# Designing a minibinder against a Phenylobacterium response regulatory domain

The target was a response regulatory domain-containing protein from an unclassified Phenylobacterium.

Target sequence: MTIHGARVLVAEDDYLCASDLSDELRRAGACVIGPVPTASDAIALLDSGIDLVVLDVQLRGEIAMPVAQAADRRLIPFVVVSGYEESLFPELLDLAEAWYVKPVAFVSVSARIDALLAQQAS

Starting binder sequence: SRLRRDMEEFAELFAKELRKALREGKSQSEKVKAIRKLRKENPELMRRIRNVVRNDAEAREEAWDIVERYIAEHHPDLLEEALKVIAEFR

In silico complex, binder last:
């Protein structure tokens, strides 16, 4: 599969970042689920046909590791888009397919998602 | 079923990797990393499993039940340690 028609969950608590990221994902052809601002909201959506998660490291003061673990248990890939460098969160990095430190051009994120989903195609 | 066959194949790979990790004295976190690497090394198998389990919590639980039963039957000496590692994925 590709990013076109893919159901991409966005977990981000910064409204402007979530809006701008969602706009780019939609432009690339994704069906954006959320965005949601908390780990519990993200986890609740993982059984709704999610193909990939875009995840911030913190969601309203909570580290997003529970979201990453729930996605991993479902074999749902995720990428990180965050103000934090990956070296600060080695366990989260081990689970992630890619890590982007803000500021980042969101077209780079959508391009990586398209490549990742293509690798999962039969 | 196809899920049973795929999960038994995964369970044999899991058991072999766990036995190697135990022989090498690896920590719990190193064992978990080794299993994640095993998944990456077997992309066709994992894709087939993912297609069945990704949106179906009952299928995910069945998949791990198959792995545990396979290990109990074919690698009983590994079962206690396997359950500890499986708990990181269930």

Nothing here was measured: the structures and the effects on binding were all predicted by computation.

## Binder helices 3 and 4 and the loop between them

The first variant, R47->I/R60->Q, was predicted to be severely damaging. The binder's R47 had rested against the target's C-terminal A121 and S122, while its R60 had formed a salt bridge with target D47 and lain against target R74, despite their like charges. With both arginines replaced, no reliable complex emerged, and neither mutation could be blamed separately. The starting design remained the incumbent, the best so far.

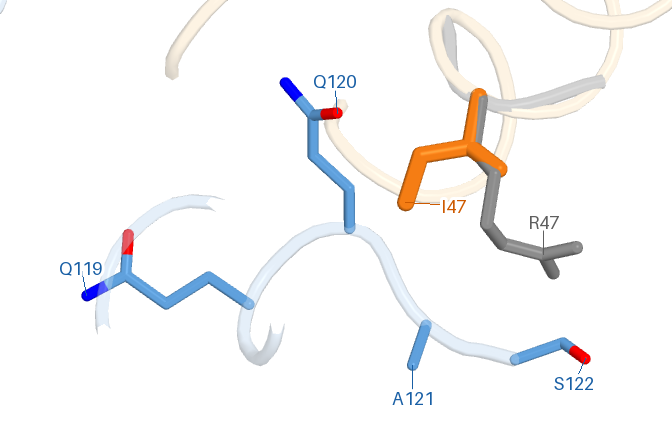
R47->I laid onto the earlier pose near target Q119 to S122, with the old side chain gray, the new one orange and target residues blue. Here and below, any dashes link polar atoms that lie close in one sampled model; the description keeps to bonds found in a majority of the models.

N55->Y was predicted to be tolerated, with no real gain, and was not kept. The binder's loop asparagine had hydrogen-bonded to the backbone of target G49. Tyrosine instead packed against G49 and hydrogen-bonded to target D51. The pose shifted, and binder R54 gained backbone hydrogen bonds, but salt bridges to target D51 and D94 disappeared, so gains and losses may have cancelled.

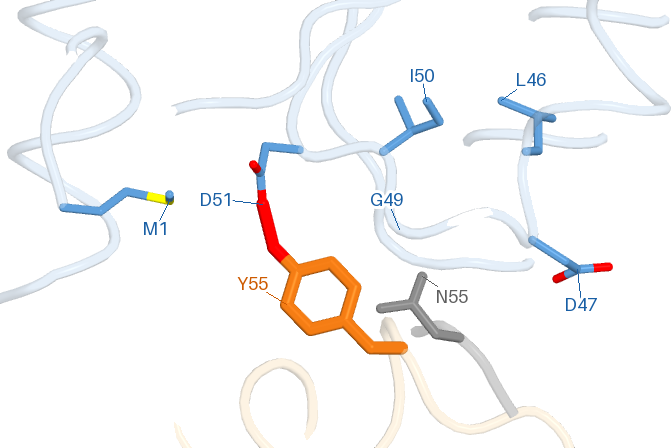
N55->Y with target residues including D47, G49 and D51.

With R47->K, expected binding was about the same, and the incumbent stayed. Lysine, also long and positive, preserved the packing on target A121 and S122 and added a hydrogen bond to S122.

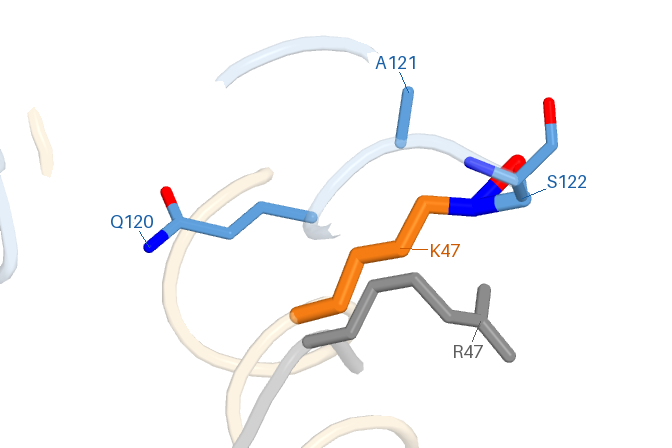
R47->K beside target Q120, A121 and S122.

N55->L/R60->L was expected to be a weaker binder. L55 only grazed target G49, and L60 only grazed target R73. Leucine side chains could supply neither the hydrogen bond to G49 nor the salt bridge to target D47, and new contacts between binder R47 and target Q120 apparently did not compensate.

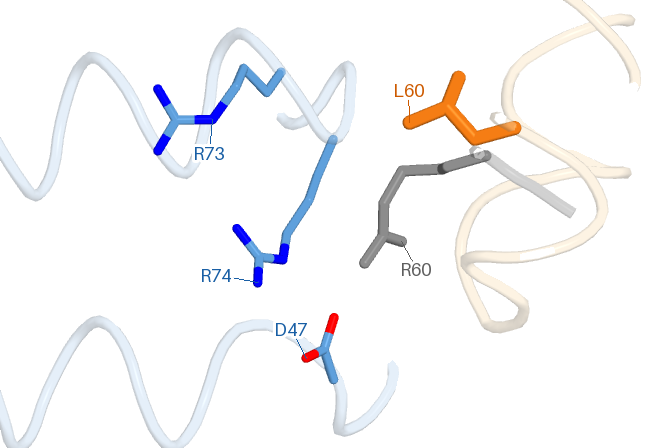
R60->L with target D47, R73 and R74.

For R50->G/R54->E/R90->F, the predicted effect was strongly negative, and the model could not place the binder with confidence. Binder R50 had packed on target L75 and R54 had paired with target D51, whereas R90 had scarcely reached target R73. Glycine removed a packing side chain and glutamate put an acid where an acid's partner had been, both plausible causes.

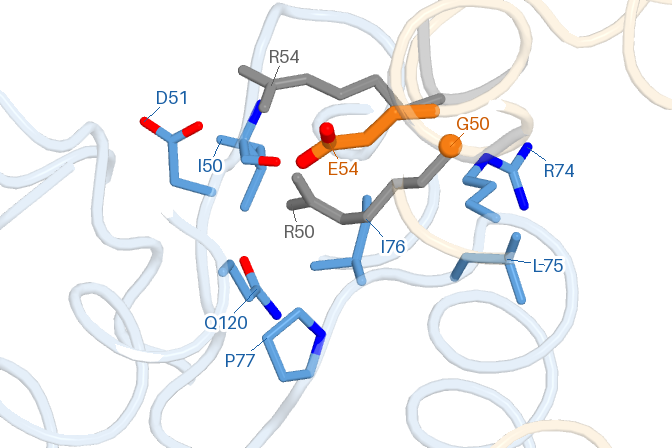
R54->E and R50->G laid onto the earlier pose, near target D51, L75 and I76.

## Around the target's D72, D47 and C-terminus

R36->N was predicted to diminish binding sharply, leaving no dependable pose. This arginine on binder helix 2 had formed a salt bridge with target D72 and packed against target L95. Asparagine, short and neutral, probably could do neither job.

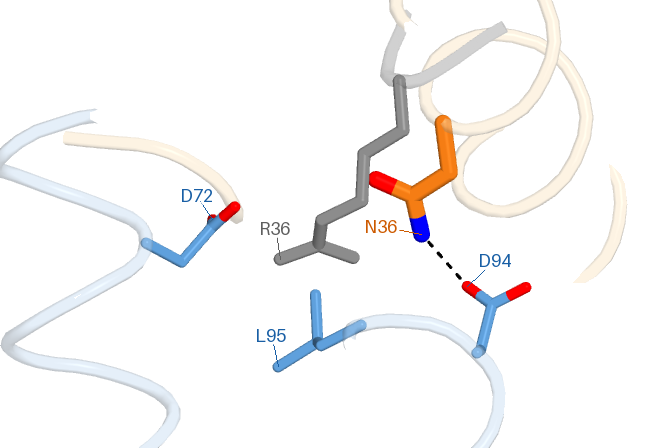
R36->N with target D72, D94 and L95.

By the model, R60->D was far less likely to bind, and its position on the target was uncertain. Aspartate might have seemed a good match for target R74, but it also gave up the salt bridge to target D47 and brought a negative charge toward that acid. Arginine's charge and reach together seemed to matter more than its repulsion from R74.

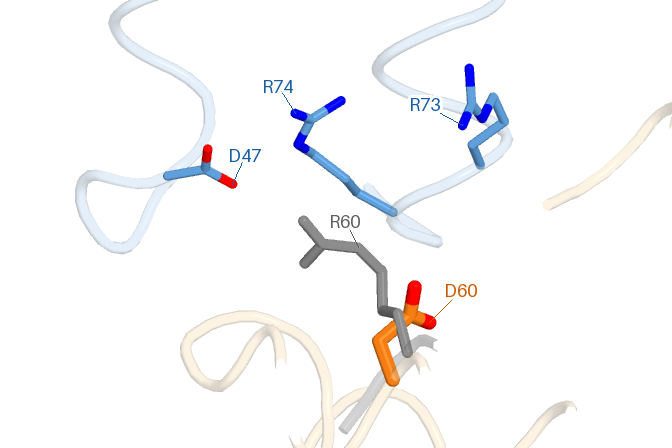
R60->D with target D47, R73 and R74.

R47->E/F89->D was also predicted to be highly damaging, with no convincing complex. Binder R47 had lain on target A121 and S122, and F89, in helix 5, had just brushed target D72 and R73. The new acids may have been repelled by the target's terminal carboxylate and D72, respectively, though their effects were not separated.

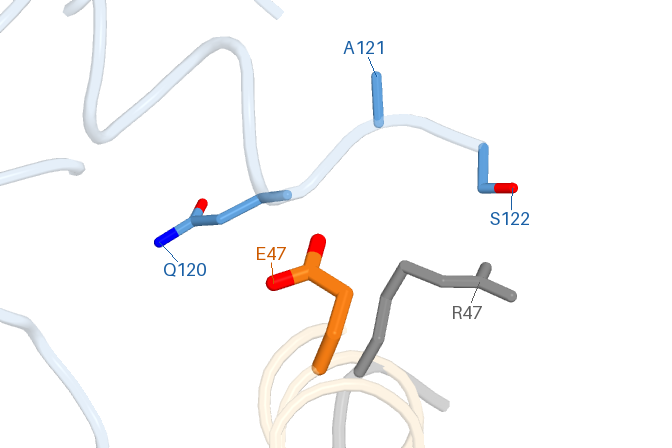
R47->E beside target Q120, A121 and S122.

## Binder helix 3 and the end of helix 2

E44->P/N51->D was predicted to be advantageous and became the incumbent. Neither original residue had touched the target consistently. Afterwards, binder P44 only skimmed target S122, and binder D51 still had no steady partner. Proline can favor the first turn of a helix and might have steadied helix 3, but the contacts did not explain the gain.

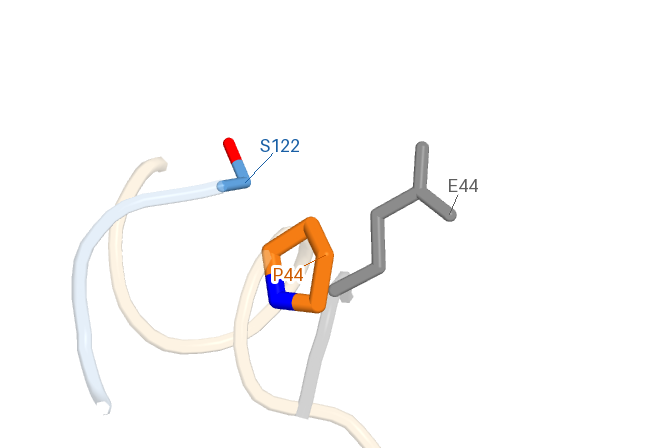
E44->P near target S122.

On this new background, R39->K/R60->Q was expected to be a much weaker binder. K39 kept the salt bridge to target D72 but lost arginine's packing on target L75, and Q60 had no lasting contact with the target. Elsewhere, binder R36 lost its bridge to D72 and binder M46 left L75. New hydrogen bonds from binder K40 to the backbone of target D94 and A96 evidently did not make up the difference.

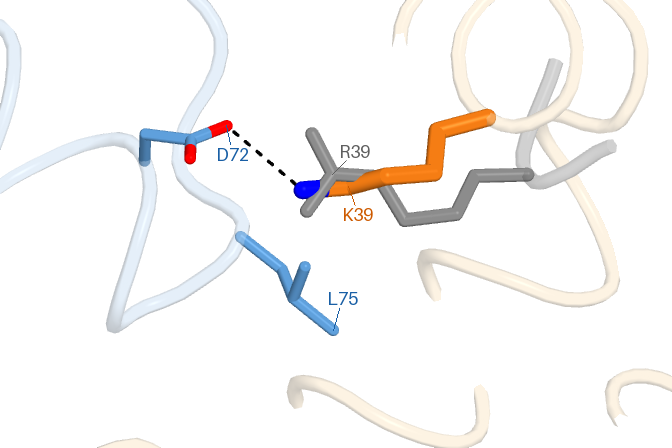
R39->K with target D72 and L75.

The predicted effect of R50->D was strongly negative, and no trustworthy pose remained. The binder's arginine had packed on target L75. Like the glycine tried earlier, aspartate lacked the long aliphatic stem suited to covering a leucine, which suggested that length mattered here, perhaps along with charge.

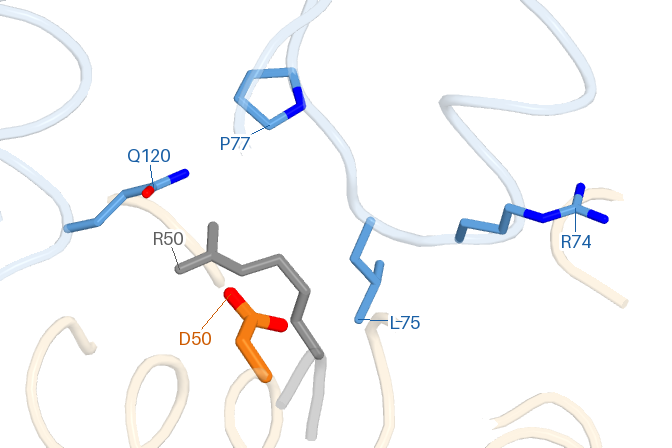
R50->D with target R74, L75, P77 and Q120.

P43->S was predicted to boost binding and was carried forward. Neither proline nor serine held a steady contact with the target, so the effect was presumably indirect. Binder R39 traded its salt bridge with target D72 for hydrogen bonds to the backbone of D72 and R73, and binder K40 reached the backbone of target L95. Meanwhile, binder M46 lost its packing on target L75, and binder R54 its bridge to target D51.

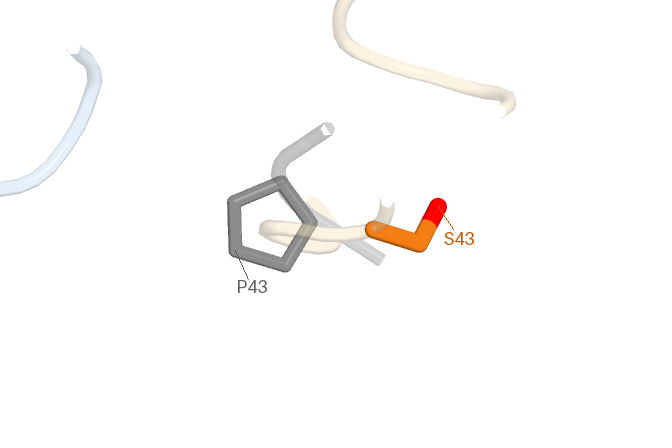
P43->S, with no target residue close enough to be drawn.

R54->F made the binder far less likely to bind, according to the model, which found no credible pose. In the incumbent, binder R54 had hydrogen-bonded to the backbone of target L75 and packed on target I76. A phenyl ring could not donate that hydrogen bond, which may have mattered in this arrangement.

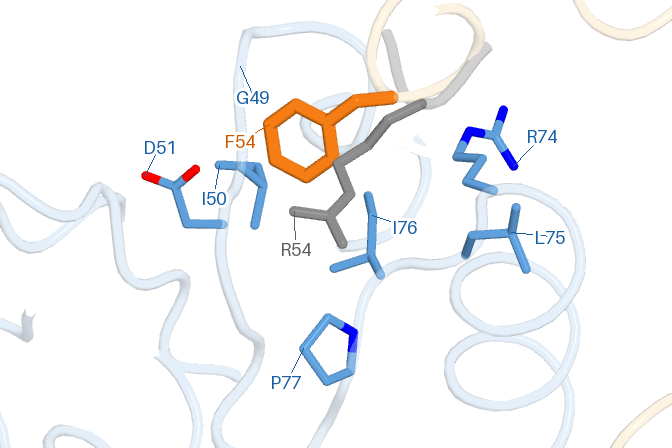
R54->F laid onto the earlier pose, near target D51, L75 and I76.

R47->K, tried on the S43 background, was again predicted to be tolerated without improving on the incumbent, and was set aside. The side chain's packing simply moved from target S122 to A121.

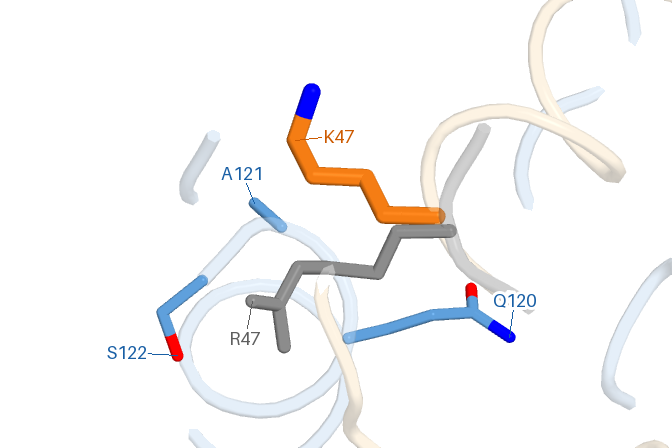
R47->K with target Q120, A121 and S122.

S43->P/R47->K/R54->F was expected to be a stronger binder and became the incumbent. The pose shifted. The restored P43 packed on target Q119 and Q120, where serine had made no steady contact, and K47 moved from target S122 to Q120. F54 lay against target D47 and G49, away from arginine's old site at L75 and I76, and made a backbone hydrogen bond to target R74. Binder R39 regained its salt bridge to target D72.

Alone, R54->F had been predicted to be very damaging and R47->K neutral, while proline at 43 had earlier trailed serine. The benefit therefore seemed to belong to the combination, perhaps because the shifted pose gave the ring a different surface to cover.

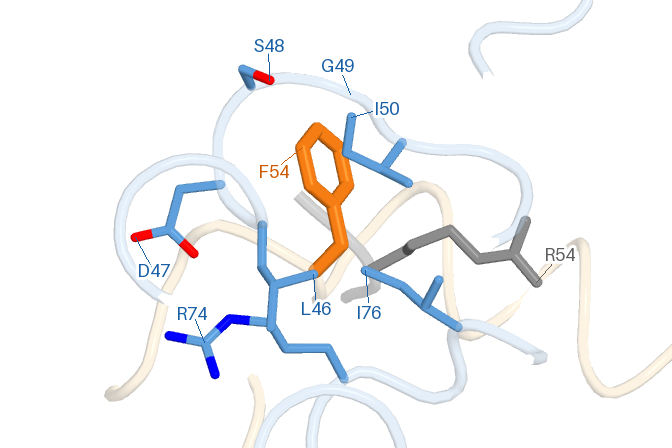
R54->F with target residues including D47, G49 and R74.

## Binder helix 2 and the contacts near the target's G49

R36->E/R39->V/F54->V was predicted to diminish binding drastically, and no well-defined complex formed. Both binder arginines had paired with target D72, so the variant removed that acid's partners and offered it a glutamate instead. Valine also had less surface than F54 to lay over target D47 and G49. Any of these changes could have contributed.

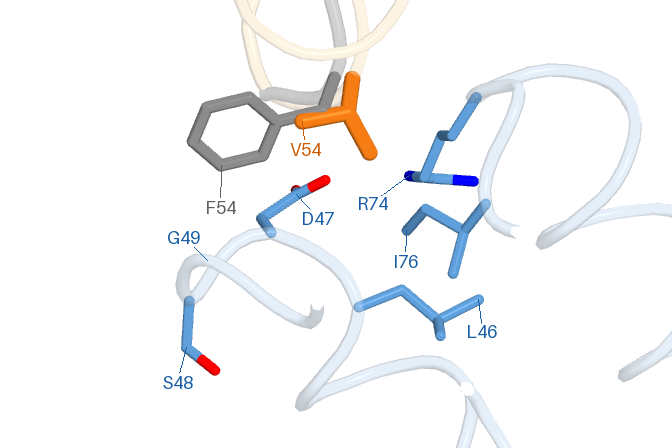
F54->V laid onto the earlier pose, near target D47, G49 and R74.

For R39->N/K40->L, the predicted effect was again strongly negative, with the placement left in doubt. Binder R39 had held target D72 through both its charge and its backbone, and K40 had hydrogen-bonded to the backbone of target D94 and A96. Asparagine could not form the salt bridge, and leucine had no side-chain donor, so this end of helix 2 probably lost its grip.

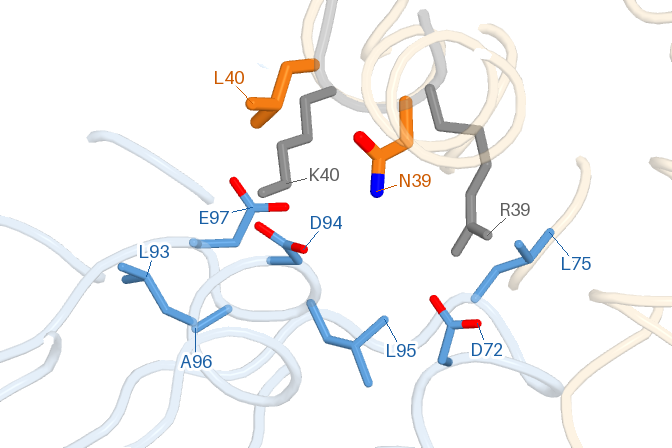
K40->L and R39->N laid onto the earlier pose, near target D72, D94 and A96.

K33->F/N55->H was expected to be a far weaker binder and gave no reliable pose. Binder K33 had only lightly touched target D94, and N55 had packed on target D47. The rings may have fitted poorly, but such modest contacts did not explain so large a loss.

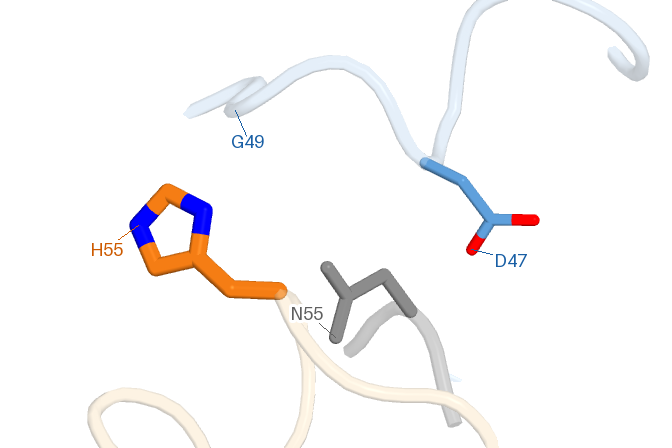
N55->H laid onto the earlier pose, near target D47 and G49.

## What the predictions favored

The best design was the incumbent produced by S43->P/R47->K/R54->F. It differed from the start by E44->P/R47->K/N51->D/R54->F, had a confidently modelled interface and was predicted to be a far stronger binder.

Final binder sequence: SRLRRDMEEFAELFAKELRKALREGKSQSEKVKAIRKLRKENPPLMKRIRDVVFNDAEAREEAWDIVERYIAEHHPDLLEEALKVIAEFR

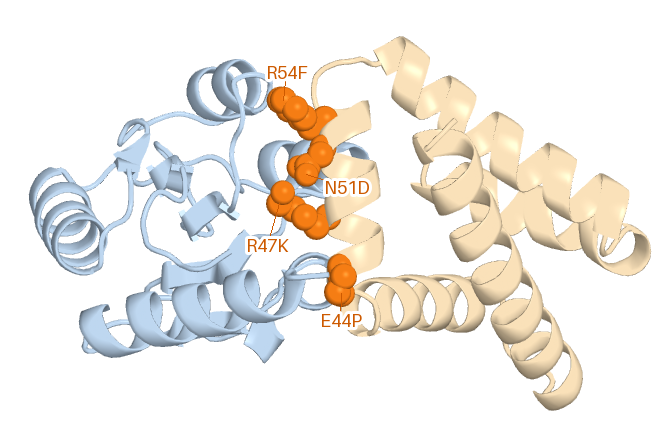
The final complex, with the target pale blue, the binder pale orange and side chains that differ from the start as orange spheres.

The predictions favored long, positive side chains facing this target's acids and exposed backbone. Binder R36 and R39 converged on target D72, with R36 also covering L95, and binder K40 bonded to the backbone of target D94 and A96. Binder R50 paired with target D51, hydrogen-bonded to Q120 and packed on L75 and I76, with binder I49 also resting on L75. Arginine remained the preferred residue at binder position 60, even beside target R74.

At the target's C-terminal Q119 to S122, the favored arrangement was close packing by binder P43 and P44, with lysine at 47, where arginine had done about as well in single swaps. Binder F54 covered target D47 and G49 beside N55, but was favored only in company with P43 and K47.

The predictions argued against shortening the arginines at binder positions 36, 50 and 60, or making them acidic, since a single substitution at each was very damaging in the model. Variants that replaced R39 or K40, or put an acid at 47 or 54, also fared poorly, although those mutations were never tested alone.